The target is a DUF1428 domain-containing protein from Bacillaceae.

Target sequence: MYTTIYIYRVKRENVESFLDINEKASEIYLANGALEDNTYLADDISGDHGCSGLVDLIDIKDNEVVLFGQTVFRNKSHCEAVMKLVNDDEEINKLFNDMTEIIDLSKVVTASFIKAVN

Starting minibinder sequence: HMTEAERAAERRRLVRFARNNIGFIKEIRREAGDNPSEELASQERSLMKRLGVVLRELAAVGGEALAAEVLRELQ

A model of the two together, with the target as the first chain:
Amino acid sequence: MYTTIYIYRVKRENVESFLDINEKASEIYLANGALEDNTYLADDISGDHGCSGLVDLIDIKDNEVVLFGQTVFRNKSHCEAVMKLVNDDEEINKLFNDMTEIIDLSKVVTASFIKAVN
Amino acid sequence: HMTEAERAAERRRLVRFARNNIGFIKEIRREAGDNPSEELASQERSLMKRLGVVLRELAAVGGEALAAEVLRELQ
């Protein structure tokens, strides 16, 4: 299993637009073979049990909402195949352009992970 | 509502999605052989479910015969 994650900081006035664009993009990922595509609103990101919170690691403004996204793939090779198909989709290119009007991509945190053990 | 040209374009797009999913299912089957792991079996079930959704959407835009034809490619 291979997972790519995203942490978004979205201005409050743009959250509805963000969720609409993201939902449409999610359907394109799933249609092209992604196993899962999930998006979550932040609930408690202040840390607990001696752990740092997300608030300690990224700069979150008072007018921003934090969201977590993930896309799940079989493995890295499957991820690369799905991403090639998605990146050639005309609708995804339009959705990407719409997204860049409401969020700053340089403030999106992304990383990929391989399932360590079963 | 969609025009016939838009419906035809959507049918072609959905066929492409269905064929992409079939390709990934066939990869899983080749990797699994006769005795798939639970992980591979679970991945195949997930993609089969997605294929089912895509084929139902294809039928809904006038592509019922195409859906049946594409599904036979899985065999």

All structures and effects described here are predictions from a structural model, plausible but not verified by experiment.

Introduced into the starting binder, Phe24Tyr is predicted to be a large setback for binding. Binder Phe24, on helix 1, nestles against target Gly33, His78, Ala81, Val82 and Leu85, whereas the mutant cannot be placed reliably on the target. This largely nonpolar pocket probably lacks room or a hydrogen-bond partner for the added hydroxyl. The starting design remains the current lead.

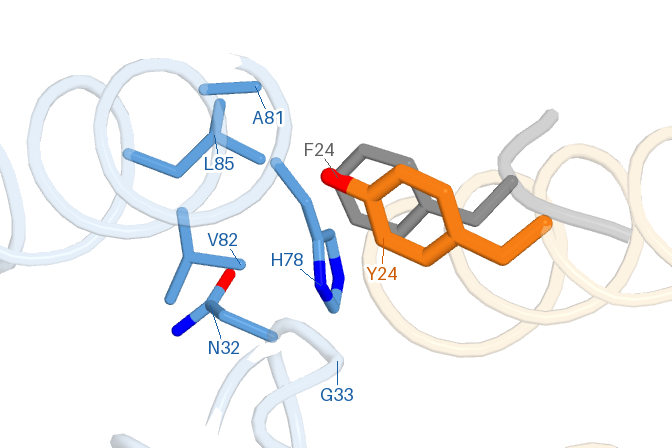
Phe24Tyr (old side chain gray, new orange) with target Asn32, Gly33, His78, Ala81, Val82 and Leu85 (blue). In every panel, a dashed line is a polar contact in that particular model; the text follows the consensus of the predictions, so the two can differ.

In terms of binding, Ile28Tyr with Leu47Ile presumably makes the binder far inferior to the current lead. Binder Ile28 on helix 1 originally rests against target Arg74, and binder Leu47 on helix 2 against target Gly33 and Leu35. The mutant has no dependable binding mode, which could reflect either the bulky ring or the altered branching.

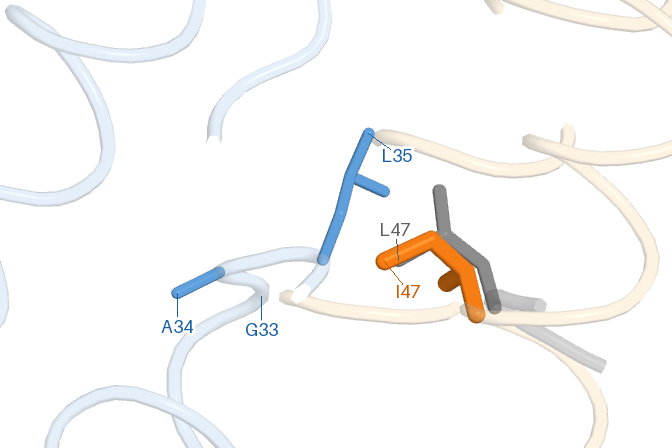
Leu47Ile with target Gly33, Ala34 and Leu35.

If the binder undergoes Asn20Tyr, its complex is expected to form much less readily. The small helix 1 asparagine lies against target Leu85, and with tyrosine no convincing complex emerges. The long aromatic side chain may be too large for this site.

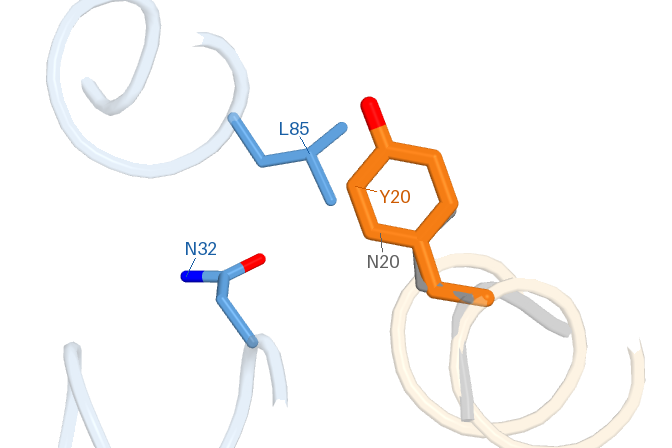
Asn20Tyr, overlaid on the lead's pose, with target Asn32 and Leu85.

The next mutant modeled combines Phe17Ile and Ile28Met on helix 1, and it appears to impair binding severely. Binder Phe17 covers target Ala31 and Asn32, but isoleucine reaches only the alanine; methionine preserves the contact with target Arg74. Binder Leu47 also loses target Gly33, so reduced packing may outweigh a new salt bridge from binder Glu39 to target Lys115.

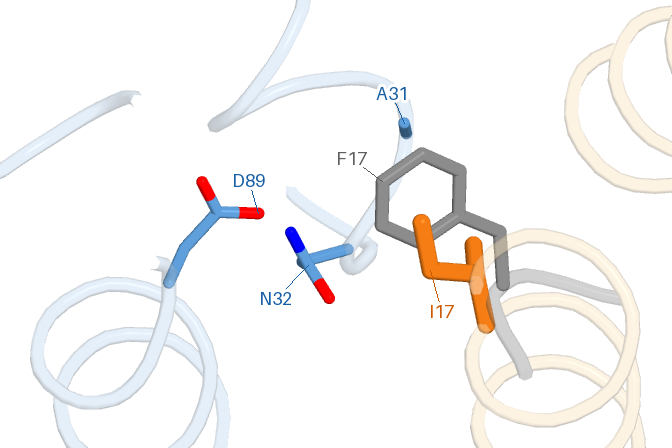
Phe17Ile with target Ala31, Asn32 and Asp89.

Introduced together on helix 1, Arg13Glu, Phe17Leu and Glu31Asp are a major predicted setback. In the lead, binder Arg13 pairs with target Asp89 and Glu91, and binder Glu31 with target Arg74. The mutant finds no reliable placement. Charge repulsion at position 13, loss of the ring over target Ala31 and Asn32, and a shorter acid at 31 could each contribute.

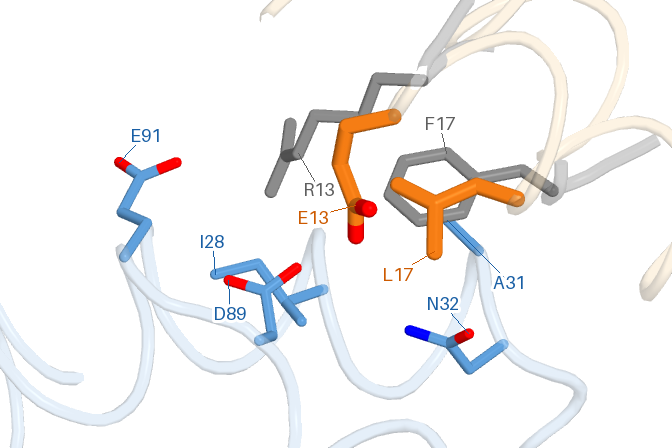
Phe17Leu and Arg13Glu with target Ala31, Asn32, Asp89 and Glu91.

For binding, Glu64Pro presumably leaves the binder about on par with the current lead. Neither residue at this helix 3 position makes lasting contact with the target. A hydrogen bond appears between binder Asn20 and target Asn32 without evident benefit, and the lead is unchanged.

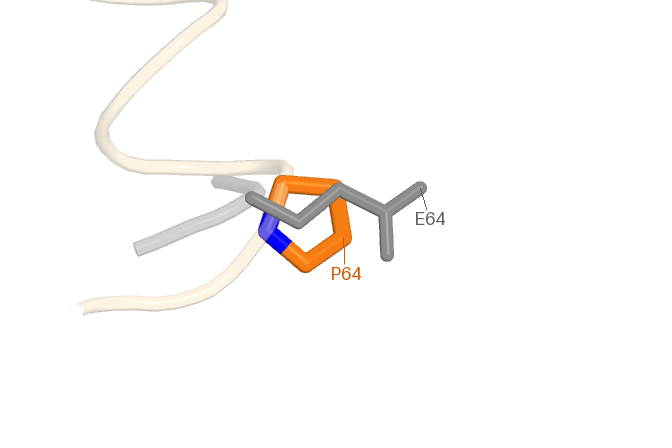
Glu64Pro, with no target residue near enough to draw.

With Glu27Asp, Glu31Gln and Leu47Tyr, the complex is predicted to form less readily. On helix 1, position 27 only grazes target Arg74 before and after, while position 31 trades its salt bridge to that arginine for a hydrogen bond. Binder Tyr47 keeps the leucine's contacts and adds hydrogen bonds to target His78 and the backbone of target Gly33. Binder Asn20 and Arg50 gain hydrogen bonds too, yet these additions may not repay the lost charge pair or the cost of burying a hydroxyl.

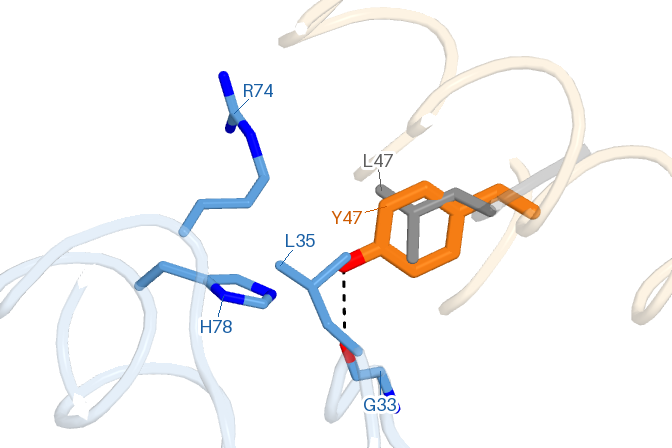
Leu47Tyr with target Gly33, Leu35, Arg74 and His78.

Modeled together, Phe17Trp, Leu40Asp and Leu66Glu appear to impair binding greatly. Tryptophan retains target Ala31 but loses target Asn32. On helix 2, aspartate forms a salt bridge with target Arg74, which the leucine only brushes, while position 66 on helix 3 has no steady target contact either way. Poorer ring fit or a destabilized binder fold could be responsible.

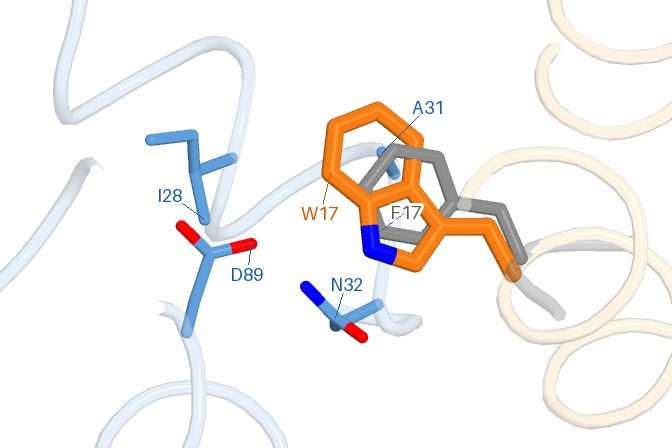
Phe17Trp with target Ile28, Ala31, Asn32 and Asp89.

Introduced alone, Leu47Ala is a large setback for predicted binding. The leucine spans target Gly33 and Leu35, and its truncation leaves no well-defined complex. A methyl group is probably too short to cover this surface, suggesting that the leucine anchors helix 2.

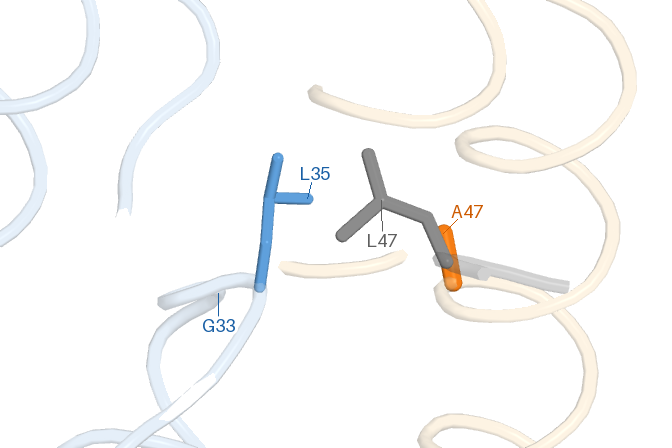
Leu47Ala with target Gly33 and Leu35.

In binding terms, Asn21Tyr with Phe24Tyr presumably makes the binder much inferior to the current lead. Binder Asn21 on helix 1 originally hydrogen-bonds to the backbone of target Ala31, and the mutant's placement is uncertain. Because the pocket substitution Phe24Tyr is damaging alone, little can be inferred about position 21.

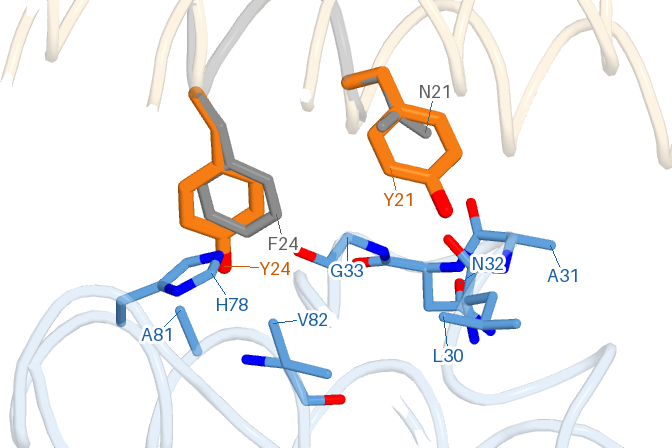
Phe24Tyr and Asn21Tyr, overlaid on the lead's pose, with target Ala31, Gly33, His78 and Val82.

If the binder undergoes Phe17Arg, the complex is expected to form less readily. Arginine keeps target Asn32 and pairs with target Asp89, but leaves target Ala31, which binder Val54 now touches. Meanwhile, binder Arg13 loses its salt bridges to target Asp89 and Glu91. The new charge seems to displace an existing partner instead of adding to it.

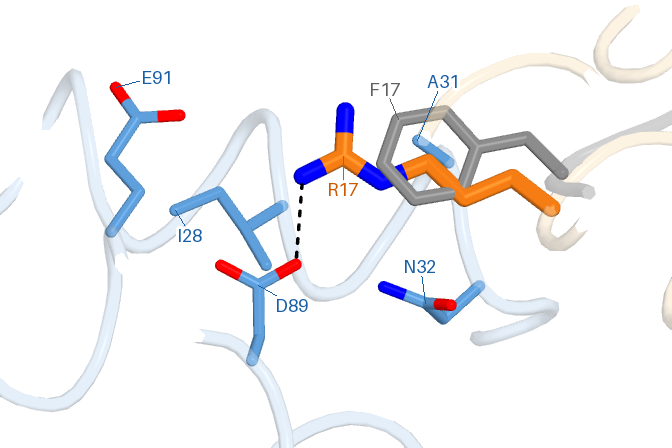
Phe17Arg with target Ala31, Asn32, Asp89 and Glu91.

What is modeled next is Arg50Ala, and it appears to enhance binding. The helix 2 arginine lies across target Leu30 and Ala31, whereas alanine scarcely reaches the former. Binder Ser46 now meets target Leu35, and binder Val54 meets target Ala31, so removing a long, charged side chain may let the helix settle more snugly. This mutant becomes the current lead.

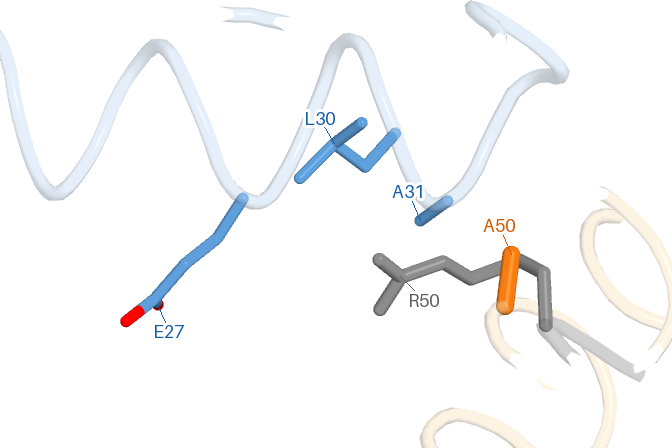
Arg50Ala with target Glu27, Leu30 and Ala31.

Introduced into this new lead, Phe17Tyr, Asn20His and Glu64Pro are a predicted improvement. Binder Tyr17 preserves the ring contacts with target Ala31 and Asn32 while adding packing and a hydrogen bond to target Asp89. Binder His20 stays against target Leu85 and hydrogen-bonds to target Asn32. Binder Arg13 gives up its salt bridge to target Asp89 and leans on target Glu91. The earlier neutrality of Glu64Pro points to the helix 1 pair, although neither substitution is isolated. All three are carried forward.

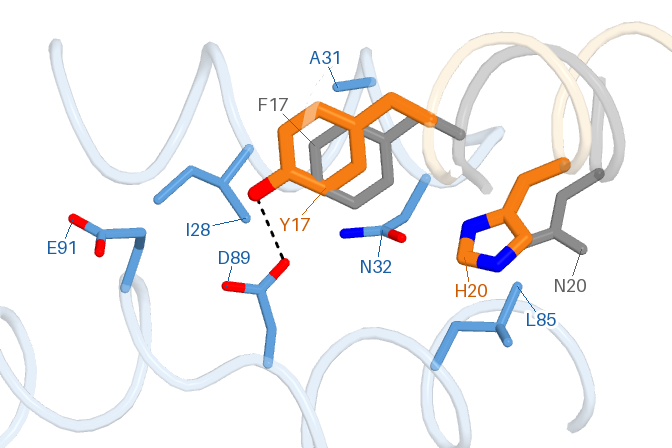
Phe17Tyr and Asn20His with target Ala31, Asn32, Leu85 and Asp89.

For binding the target, Ile28Val with Ser46Arg presumably makes the binder inferior to the current lead. Valine still touches target Arg74, and the helix 2 arginine keeps target Leu35 while adding a salt bridge to target Glu36. Binder Glu27 also pairs with target Arg74. These contacts do not explain the decline.

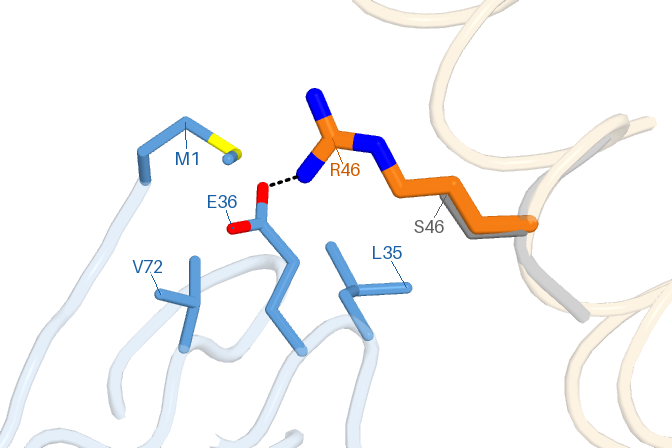
Ser46Arg with target Met1, Leu35, Glu36 and Val72.

With Tyr17Glu and Leu47Thr, the complex is predicted to form far less readily, and no trustworthy arrangement is found. Glutamate removes the ring from target Ala31 and Asn32 and may repel target Asp89. Threonine offers less nonpolar surface to target Gly33 and Leu35. Either loss might suffice.

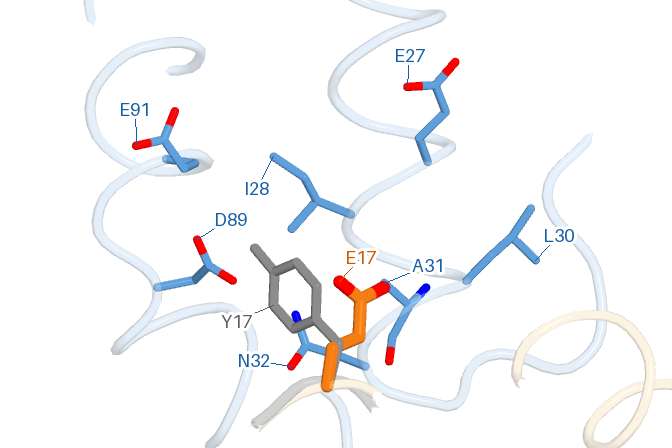
Tyr17Glu, overlaid on the lead's pose, with target Ala31, Asn32 and Asp89.

Modeled as a pair, Asn21Leu and Ser46Thr appear to enhance binding. Leucine replaces the hydrogen bond to the backbone of target Ala31 with packing against that residue, and threonine, like serine, contacts target Leu35. Binder Glu27 gains a salt bridge to target Arg74, while binder Gln43 loses contact with target Met1. Added nonpolar surface plausibly suits both sites, though the credit cannot be divided. This mutant becomes the current lead.

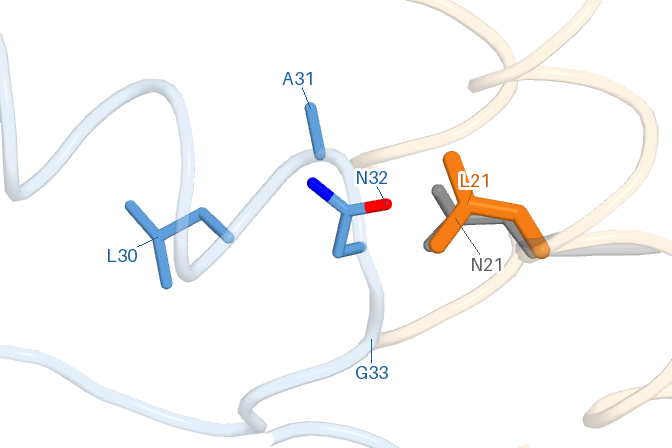
Asn21Leu with target Leu30, Ala31, Asn32 and Gly33.

Introduced into this binder, Leu40Arg is a severe predicted setback. Although the leucine only skims target Arg74, the mutant cannot be positioned with confidence. Repulsion between the two arginines is a likely cause.

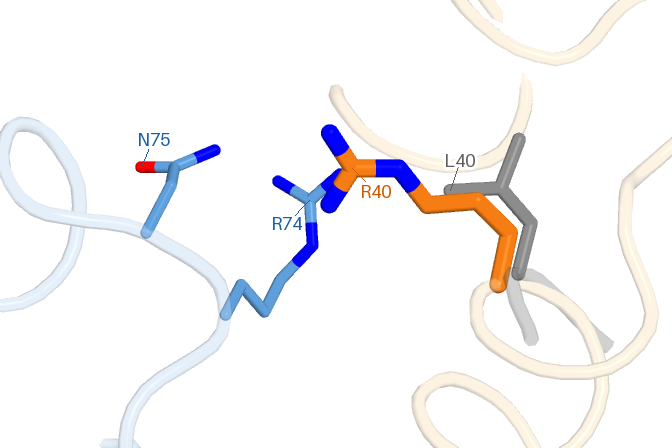
Leu40Arg, overlaid on the lead's pose, with target Arg74 and Asn75.

In terms of binding, His20Ala, Phe24Thr and Glu31Tyr presumably make the binder far inferior to the current lead. No credible complex remains. The substitutions remove the histidine's links to target Asn32 and Leu85, the pocket-filling ring, and a charge partner for target Arg74, and their effects cannot be separated.

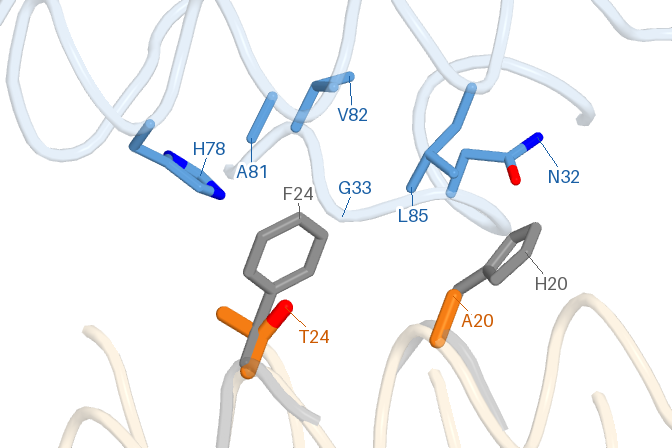
Phe24Thr and His20Ala, overlaid on the lead's pose, with target Asn32, His78, Val82 and Leu85.

The best design overall carries Phe17Tyr, Asn20His, Asn21Leu, Ser46Thr, Arg50Ala and Glu64Pro. It is predicted to bind far better than the starting design, through a confidently modeled interface.

Final sequence: HMTEAERAAERRRLVRYARHLIGFIKEIRREAGDNPSEELASQERTLMKALGVVLRELAAVGGPALAAEVLRELQ

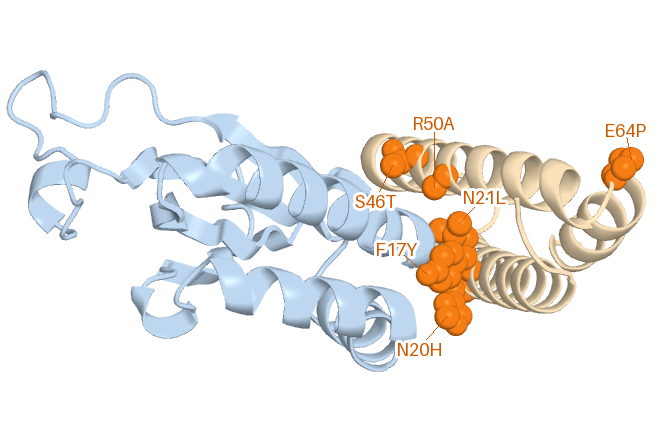
The final complex, with the target pale blue, the binder pale orange and side chains that differ from the start as orange spheres.

The predictions favor a binder built around Phe24, in the pocket lined by target Gly33, His78, Ala81, Val82 and Leu85, with binder Leu47 covering target Gly33 and Leu35. Around target Ala31 and Asn32, they favor the combination of binder Tyr17 and His20, which both pack and hydrogen-bond, with nonpolar binder Leu21 and Val54. Helix 2 fares best with a small residue at position 50 and accommodates threonine at 46. At the edges, binder Glu27, Ile28, Glu31 and Gln43 surround target Arg74, while binder Arg16 and Arg13 meet target Asp89 and Glu91, respectively.

The predictions disfavor tyrosine at binder positions 20 or 24, truncation at 47, and arginine at 17 or 40. Extra salt bridges and hydrogen bonds do not by themselves ensure better modeled binding, and every favored mutant leaves the binder's Phe24 and Leu47 in place.